Antibody recognition of a helical surface on an Acb2/Tad1 hairpin domain protein

The surface covered by the binder in this study lay on the helices of a bacterial Acb2/Tad1 hairpin domain-containing protein. It mixed charged and small polar side chains with aliphatic and aromatic ones.

Target sequence: MENQNLSYGGKLVGLNNTPTGNELVYQFKKNVAAKIDTLNDLRATSESQEQKRLCSVAITELEGALLWAVKALTFDK

The starting design was an antibody Fv: VH: QVQLQESGPGLVKPSETLSLTCTVSGFEIAINGLHWVRQAPGKGLEWLGVIWDEDNSDYNTPFTSRLTISVDTSKNQFSLKLSSVTAADTAVYYCARIAALGLAHWGQGTLVTVSS VL: EIVLTQSPDFQSVTPKEKVTITCRASQSVGVRLHWYQQKPDQSPKLLIKHVSFPESGIPSRFSGSGSGTDFTLTINSLEAEDAATYYCQQGDPSSVTFGQGTKLEIK

Predicted structure:
Amino acid sequence: MENQNLSYGGKLVGLNNTPTGNELVYQFKKNVAAKIDTLNDLRATSESQEQKRLCSVAITELEGALLWAVKALTFDK
Amino acid sequence: QVQLQESGPGLVKPSETLSLTCTVSGFEIAINGLHWVRQAPGKGLEWLGVIWDEDNSDYNTPFTSRLTISVDTSKNQFSLKLSSVTAADTAVYYCARIAALGLAHWGQGTLVTVSS
Amino acid sequence: EIVLTQSPDFQSVTPKEKVTITCRASQSVGVRLHWYQQKPDQSPKLLIKHVSFPESGIPSRFSGSGSGTDFTLTINSLEAEDAATYYCQQGDPSSVTFGQGTKLEIK
């Protein structure tokens, strides 16, 4: 299935740059992108500057966690 | 492909305000934070701050009273203003997307000299 | 404030030798530690992110290790083109710190 309309999270995690043939990595990235999208939506609608900042920090931490997760998911070499 | 380009005056007089712009061009991408870093001649890298959105910036502690980082999202332009400059503020100034996943991008840097 | 202290400040090295540069953090940074290479008159170049993940295009002779407070950049067979200044950087999302730098020169 081709995802042609990338969300903010999909762009940020590079969802369309995932090598073909590794469905587990693709789905994992897609799930993380969805959580990033939740935080991005909260940041966009929040009336609190501190809440917006916490969303930004959380998104950054999710990007870092994904890096390690992909390494774990592809570990067998 | 994202390109970063710093611009502004190369010479600033002491006590005045240093003002720089970073223009982001290329493909539209998701960005989560744009950073400013400087490097005095012959010295190491010094982080100045990050801007997350029009309402949110975080500054390195020594600069909190003199530094303003802002963004004009309609132009994809990021700005740095550093007030009350002295010769100690002479440095190459970089805008950068660092400390996150994805491709790290640095501008070429622009030298600002503080001199009478 | 997190302080990063690199060792050594300077090292004169011979091609094909193994080089080790260390970075010590004043408090734990977990795995949010990155390495940059900067050649004279150039912008810094991201070398290794999150301790041990090489950026695209980085030669395999570069590797990183460590966690918490003690981190190492290793060049397993130095090339002449590796003469540069190397910086570690902790990536706390809202408070970034660089090490003081380690300059490598060719003997």
């Amino acid at each position: 299935m081709e995802n042609q309309n990338l969300s903010y999270g999909g762009k940020l995690v590079g969802l369309n740059n995932t090598p073909t043939g590794n469905e587990l990595v693709y789905q994992f990235k897609k799930n993380v992108a969805a959580k990033i999208d939740t935080l991005n939506d909260l940041r966009a609608t929040s009336e609190s500057q501190e809440q917006k900042r916490l969303c930004s920090v959380a998104i950054t931490e999710l990007e870092g966690a994904l890096l390690w997760a992909v390494k774990a998911l592809t570990f067998d070499k | 492909q994202v390109q970063l380009q710093e611009s502004g005056p190369g010479l600033v007089k002491p006590s005045e305000t240093l003002s720089l712009t970073c223009t982001v061009s290329g493909f539209e991408i998701a960005i989560n934070g744009l950073h400013w870093v400087r490097q005095a001649p012959g010295k190491g890298l010094e982080w100045l701050g990050v801007i997350w959105d029009e309402d949110n910036s975080d500054y390195n502690t020594p600069f909190t009273s003199r530094l303003t980082i802002s963004v004009d999202t309609s132009k994809n332009q990021f700005s740095l203003k550093l007030s009350s400059v002295t010769a100690a503020d002479t440095a190459v100034y970089y805008c950068a997307r660092i400390a996150a996943l994805g491709l790290a991008h640095w501008g070429q840097g622009t030298l600002v000299t503080v001199s009478s | 404030e997190i302080v990063l202290t690199q060792s050594p400040d300077f090292q004169s090295v011979t091609p094909k030798e193994k080089v080790t540069i260390t970075c010590r953090a004043s408090q734990s940074v977990g795995v949010r530690l990155h390495w940059y290479q900067q050649k004279p008159d150039q912008s810094p170049k991201l070398l290794i992110k999150h301790v041990s993940f090489p950026e695209s295009g980085i030669p395999s002779r570069f590797s990183g290790s460590g966690s918490g407070t003690d981190f190492t950049l290793t060049i397993n067979s130095l090339e002449a083109e590796d003469a540069a200044t190397y910086y570690c950087q902790q990536g706390d999302p809202s408070s970034v710190t660089f090490g003081q730098g380690t300059k490598l020169e060719i003997k």

All structures and outcomes described here were predicted by computation, and none was checked by experiment. Binder residues carry the prefix H: for the heavy chain or L: for the light chain, and target residues have no prefix. Numbering is sequential along each chain and follows no antibody scheme. Each round altered the working design, the highest ranked so far, and was compared with it.

Round 1 combined H:Ala30Glu in CDR-H1 with L:Ser52Thr in CDR-L2, and ranked lower. One change added a negative charge and the other a branching methyl group. Neither the starting design nor the variant could be placed reliably on the target, so contacts offered no explanation.

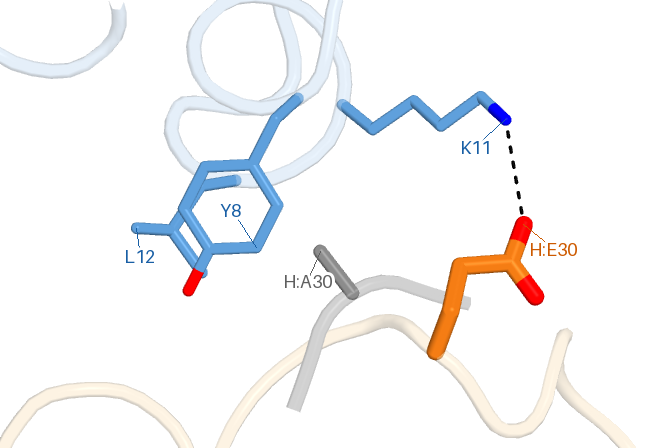
H:Ala30Glu beside Tyr8, Lys11 and Leu12, with the old side chain gray, the new one orange and target residues blue. Only one of the repeated predictions is pictured each time, with dashes for its possible hydrogen bonds; a bond that most other predictions lack is treated as absent in the text.

In round 2, H:Trp52Ser in CDR-H2 and L:Pro93Leu in CDR-L3 were predicted to impair binding. The pair removed a large aromatic surface and a backbone constraint. Either loss might have mattered, but the binding geometry remained uncertain.

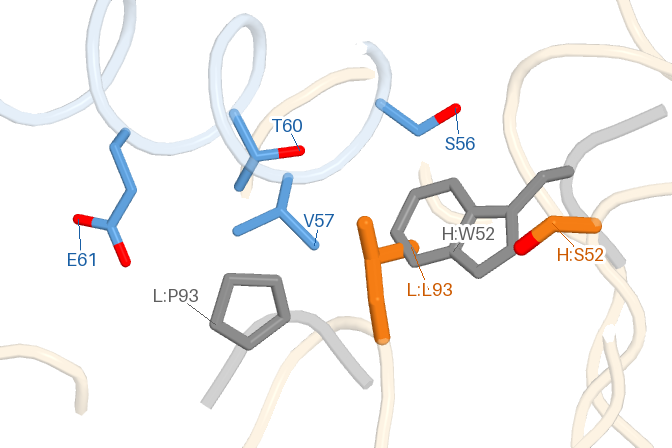
L:Pro93Leu and H:Trp52Ser with Ser56, Val57, Thr60 and Glu61.

Round 3 tried L:Val31Arg alone in CDR-L1, and it ranked lower. A small hydrophobic side chain became long and positively charged, with no dependable structure to show its partners.

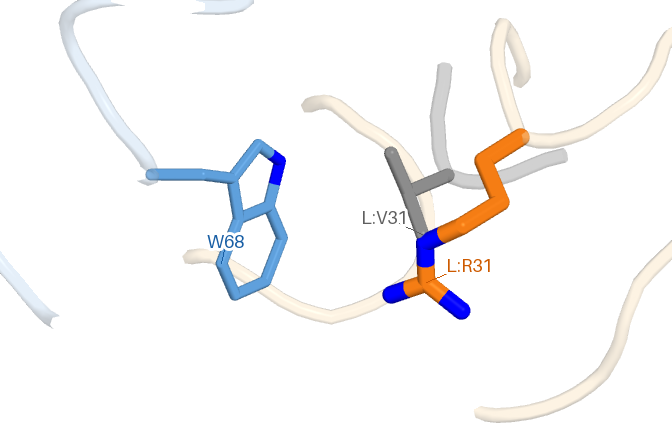
L:Val31Arg beside Trp68.

H:Asn56Trp in CDR-H2 and L:Phe53Val in CDR-L2 lowered the ranking in round 4. Aromatic bulk was added to one loop and taken from another, and the antibody's position stayed unresolved.

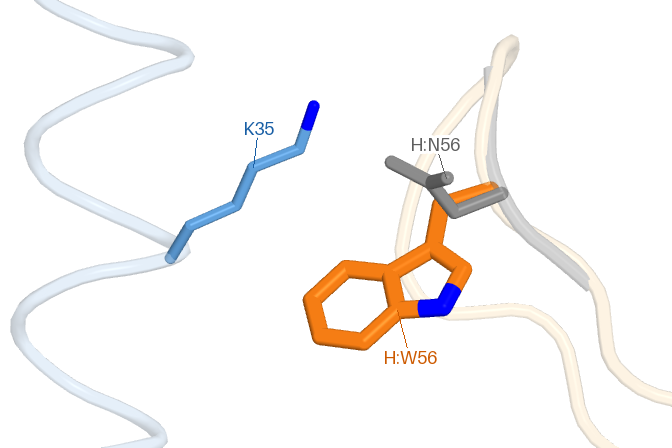
H:Asn56Trp with Lys35, the old binder overlaid on the new pose.

Round 5 paired H:Asp55Ile in CDR-H2 with H:Leu101His in CDR-H3, and predicted binding was impaired. An acidic site became hydrophobic and a hydrophobic site polar, but the model was too uncertain to assign contacts to either.

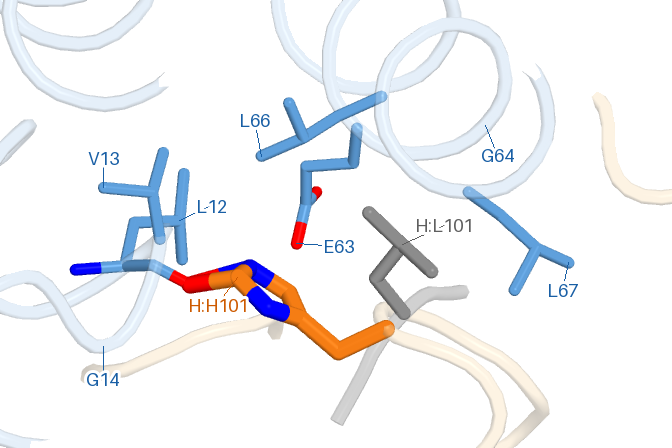
H:Leu101His among Leu12, Glu63, Leu67 and neighboring target residues.

In round 6, L:Phe53Asp ranked lower. Exchanging this CDR-L2 ring for a carboxylate may have removed useful nonpolar surface, although no trustworthy contacts were available to confirm it.

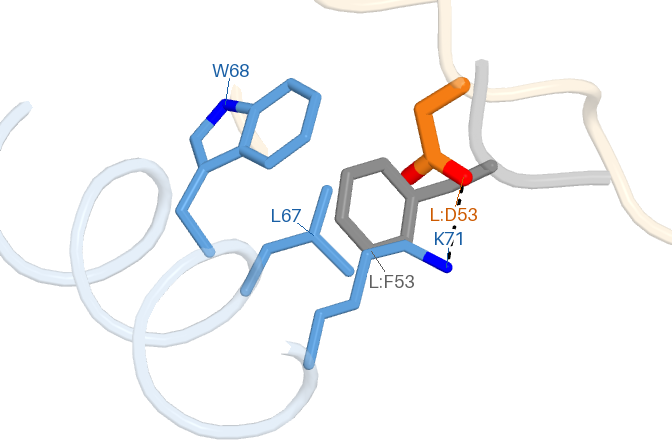
L:Phe53Asp with Leu67, Trp68 and Lys71.

Round 7 introduced H:Asn56Gln and H:Asp58Gln in CDR-H2 and left the ranking essentially unchanged. Lengthening an amide and neutralizing an acid did not settle the binding mode, and the pair was not kept.

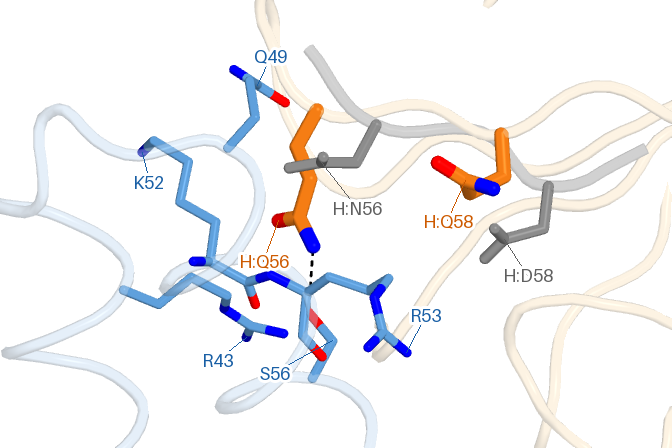
H:Asn56Gln and H:Asp58Gln with Arg43, Gln49, Lys52, Arg53 and Ser56.

H:Leu101His returned in round 8 alongside L:Pro93Arg, and the variant ranked lower. Both CDR3 loops became more polar, again without a well-defined complex from which to read the cause.

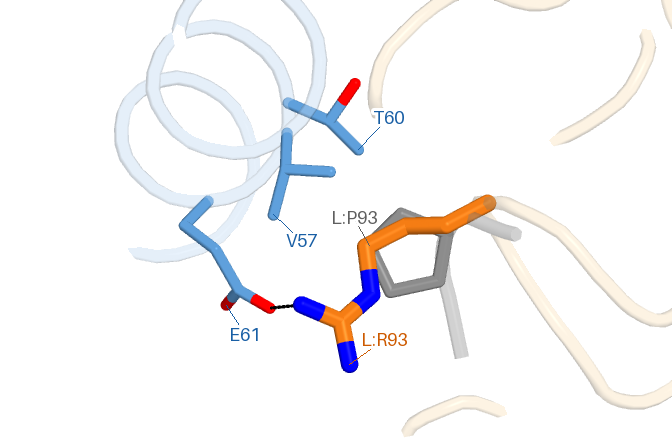
L:Pro93Arg near Val57, Thr60 and Glu61.

Round 9 tested L:Phe53Ile, which was predicted to impair binding. Contacts remained uncertain. Since isoleucine and aspartate had each fallen short of phenylalanine, the size or flatness of the ring probably mattered beyond hydrophobicity alone.

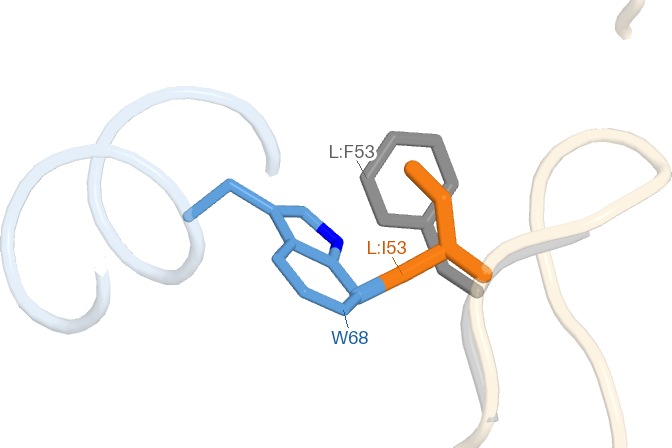
L:Phe53Ile with Trp68, the old binder overlaid on the new pose.

In round 10, H:Asn56Val in CDR-H2 and H:Ile98Met in CDR-H3 ranked higher than the starting design. The antibody now took up a credible position. H:Val56 rested against Gln49, Lys52 and Arg53, whose methylene groups can offer nonpolar contact despite their polar tips, while H:Met98 only grazed Thr60. Valine had the more evident role, but neither change was tested alone. Both entered the working design.

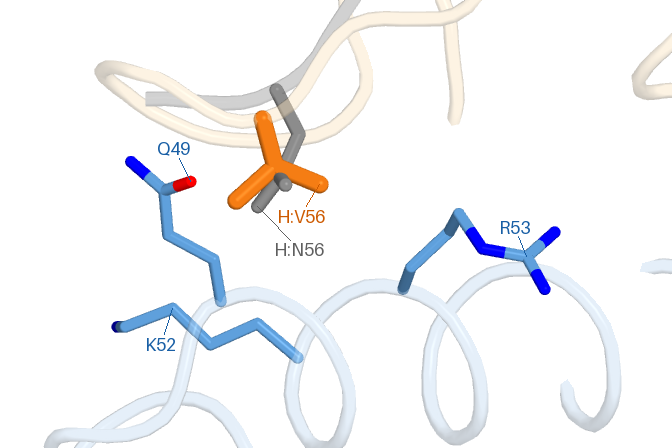
H:Asn56Val with Gln49, Lys52 and Arg53.

Round 11 made H:Ile31Gly in CDR-H1, and the ranking fell. The backbone of H:Ile31 had formed a hydrogen bond with Tyr8, whereas the variant could no longer be positioned with confidence. Glycine keeps the same backbone groups but allows many more conformations, so it may have loosened the loop.

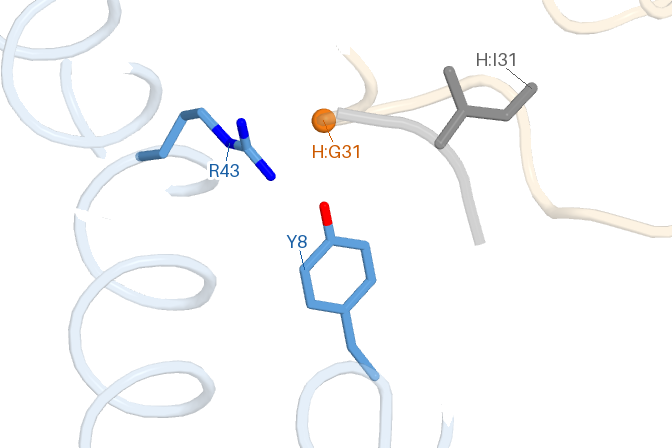
H:Ile31Gly with Tyr8 and Arg43, the variant overlaid on the earlier design's pose.

The CDR-L3 changes L:Pro93Phe and L:Ser94Glu ranked far lower in round 12. L:Pro93 had lain against Thr60 and L:Ser94 had brushed Arg53, but afterward no reliable arrangement emerged. A bulky ring may have fitted poorly where compact proline met the helix. Every variant lacking this proline had ranked lower, though each also carried a second change.

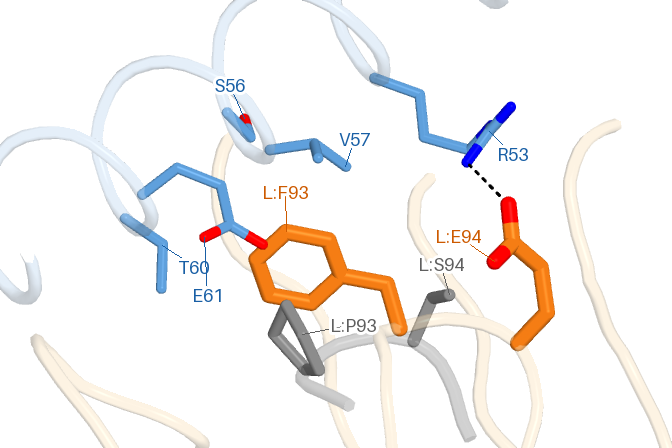
L:Pro93Phe and L:Ser94Glu with Arg53, Ser56, Val57, Thr60 and Glu61.

In round 13, H:Leu101Gly in CDR-H3 was predicted to improve binding. Leucine had pressed against Thr60, which glycine scarcely reached. Elsewhere H:Asn32 gained packing with Ser56 and H:Trp52 with Val57, while H:Ala30 lost contact with Tyr8, Lys11 and Leu12. Removing bulk plausibly let neighboring loops settle closer to the helix bearing Thr60. The glycine was carried forward.

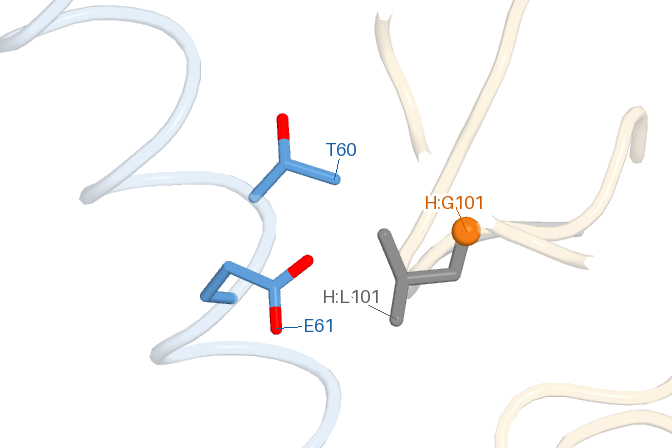
H:Leu101Gly beside Thr60 and Glu61.

Round 14 retried H:Ile31Gly on this new background, where it ranked lower. Here isoleucine had no persistent target contact, and the glycine backbone made hydrogen bonds to Tyr8 and Arg43. However, the adjacent H:Asn32 lost its hydrogen bonds to Arg43 and the Ser56 backbone, along with its packing against Ser56. The local gain appeared to be outweighed by the disturbance next door.

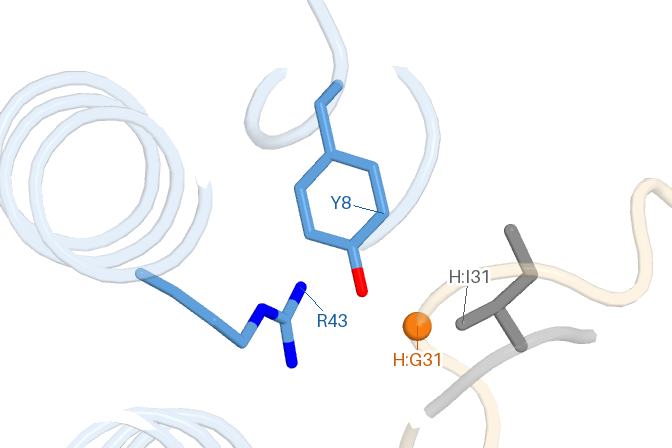
H:Ile31Gly with Tyr8 and Arg43.

H:Ala99Gln in CDR-H3 and L:Val31Trp in CDR-L1 together raised the ranking in round 15. H:Gln99, like the alanine before it, made only glancing contact with Glu63. L:Trp31 kept valine's partner, Trp68, but offered it a broader, aromatic surface. H:Ala30 regained Tyr8 and Leu12, and the H:Ile31 backbone again bonded to Tyr8, while H:Trp52 lost Val57. Aromatic packing and the restored CDR-H1 contacts could both have helped, but the two changes were not separated. Both joined the working design.

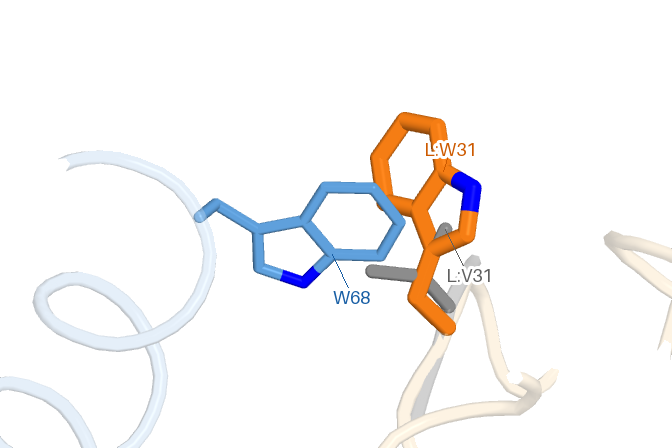
L:Val31Trp beside Trp68.

Round 16 applied H:Ile31Gly to the updated design, and it ranked far lower. The backbone hydrogen bond to Tyr8 survived, yet H:Ala30 lost Tyr8 and Leu12, and H:Asn32 lost its bond to Arg43. Across three backgrounds, the likeliest reading was that isoleucine maintained a loop shape that presented its neighbors to the target.

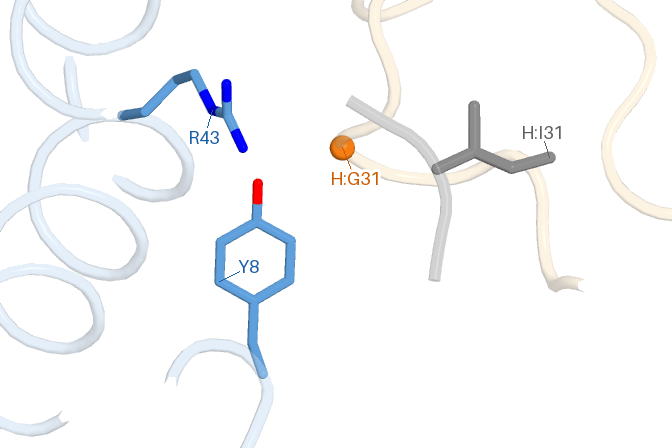
H:Ile31Gly with Tyr8 and Arg43, the old binder overlaid on the new pose.

In round 17, the CDR-H1 change H:Ala30Ser was predicted to impair binding. The alanine methyl group had nestled against Tyr8, Lys11 and Leu12, whereas serine held no lasting contact. H:Ile31 gained packing with Tyr8, but H:Asn32 lost its bonds to Arg43 and the Ser56 backbone and its contact with Ile59. A hydroxyl group is costly to remove from water and probably suited this largely nonpolar patch poorly.

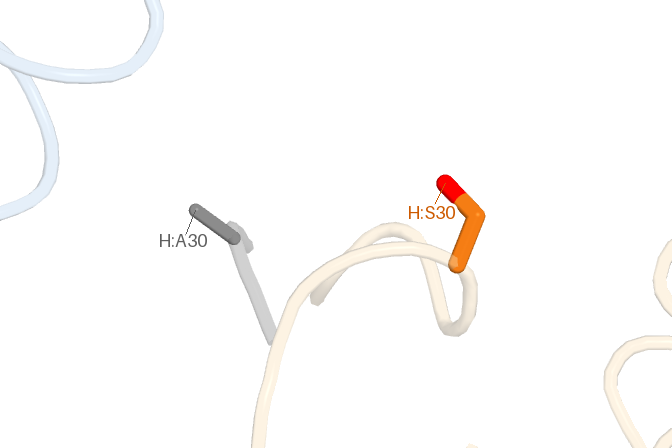
H:Ala30Ser, the old binder overlaid on the new pose, with no target residue near enough to draw.

Round 18 combined H:Asn32Tyr in CDR-H1 with L:Trp31His in CDR-L1, and ranked lower. H:Asn32 had hydrogen-bonded to Arg43, Thr60 and the Ser56 backbone while touching Ile59. Tyrosine instead lay against Leu12, and the smaller L:His31 still met Trp68. The antibody shifted: H:Ile31 gained packing with Tyr8, Lys11 and Leu12, H:Ala30 lost Tyr8 and Leu12, and H:Asp53 lost its salt bridge to Lys52. Loss of the compact amide's hydrogen bonds was a plausible cause, although the histidine may also have contributed.

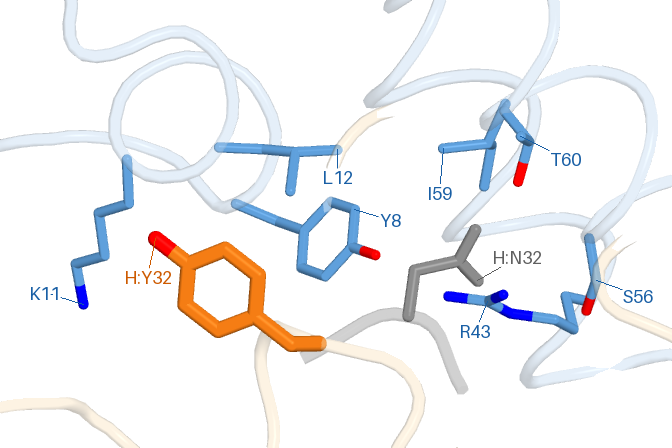
H:Asn32Tyr with Tyr8, Lys11, Leu12, Arg43, Ser56, Ile59 and Thr60.

The best design overall was that of round 15, carrying H:Asn56Val, H:Ile98Met, H:Ala99Gln, H:Leu101Gly and L:Val31Trp. It ranked far higher than the start, and its interface was predicted with moderate confidence.

Final sequence: VH: QVQLQESGPGLVKPSETLSLTCTVSGFEIAINGLHWVRQAPGKGLEWLGVIWDEDVSDYNTPFTSRLTISVDTSKNQFSLKLSSVTAADTAVYYCARMQAGGLAHWGQGTLVTVSS VL: EIVLTQSPDFQSVTPKEKVTITCRASQSVGWRLHWYQQKPDQSPKLLIKHVSFPESGIPSRFSGSGSGTDFTLTINSLEAEDAATYYCQQGDPSSVTFGQGTKLEIK

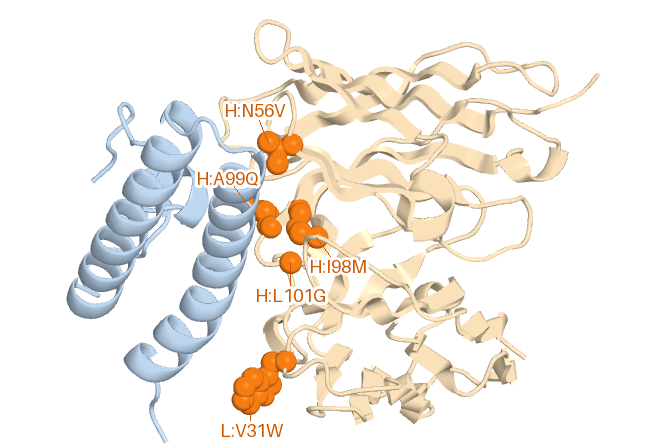
The whole final complex, with the target pale blue, the binder pale orange and side chains that differ from the start as orange spheres.

Against this target, the predictions favored a closely fitted CDR-H1: a small nonpolar H:Ala30 against Tyr8, Lys11 and Leu12, H:Ile31 apparently supporting the loop, and the short amide of H:Asn32 bonding to Arg43, Ser56 and Thr60. In CDR-H2, H:Trp52 covered Ser56 and H:Val56 lay along Gln49, Lys52 and Arg53. Complementary charges paired H:Glu28 with Lys11, H:Asp53 with Lys52, H:Asp58 with Arg53 and L:Arg32 with Glu61, although no round isolated their value.

Near Thr60 the models preferred compact residues, H:Gly101 and L:Pro93, with the H:Ala100 backbone bonding to nearby Glu63. Farther along the helix they favored aromatic rings, with L:Trp31 on Trp68, L:His50 on Gly64 and Leu67, and L:Phe53 across Leu67, Trp68 and Lys71. Single changes argued against serine at H:30, glycine at H:31, arginine at L:31 and loss of the ring at L:53. Paired changes argued, less directly, against bulky replacements for H:Asn32 and L:Pro93.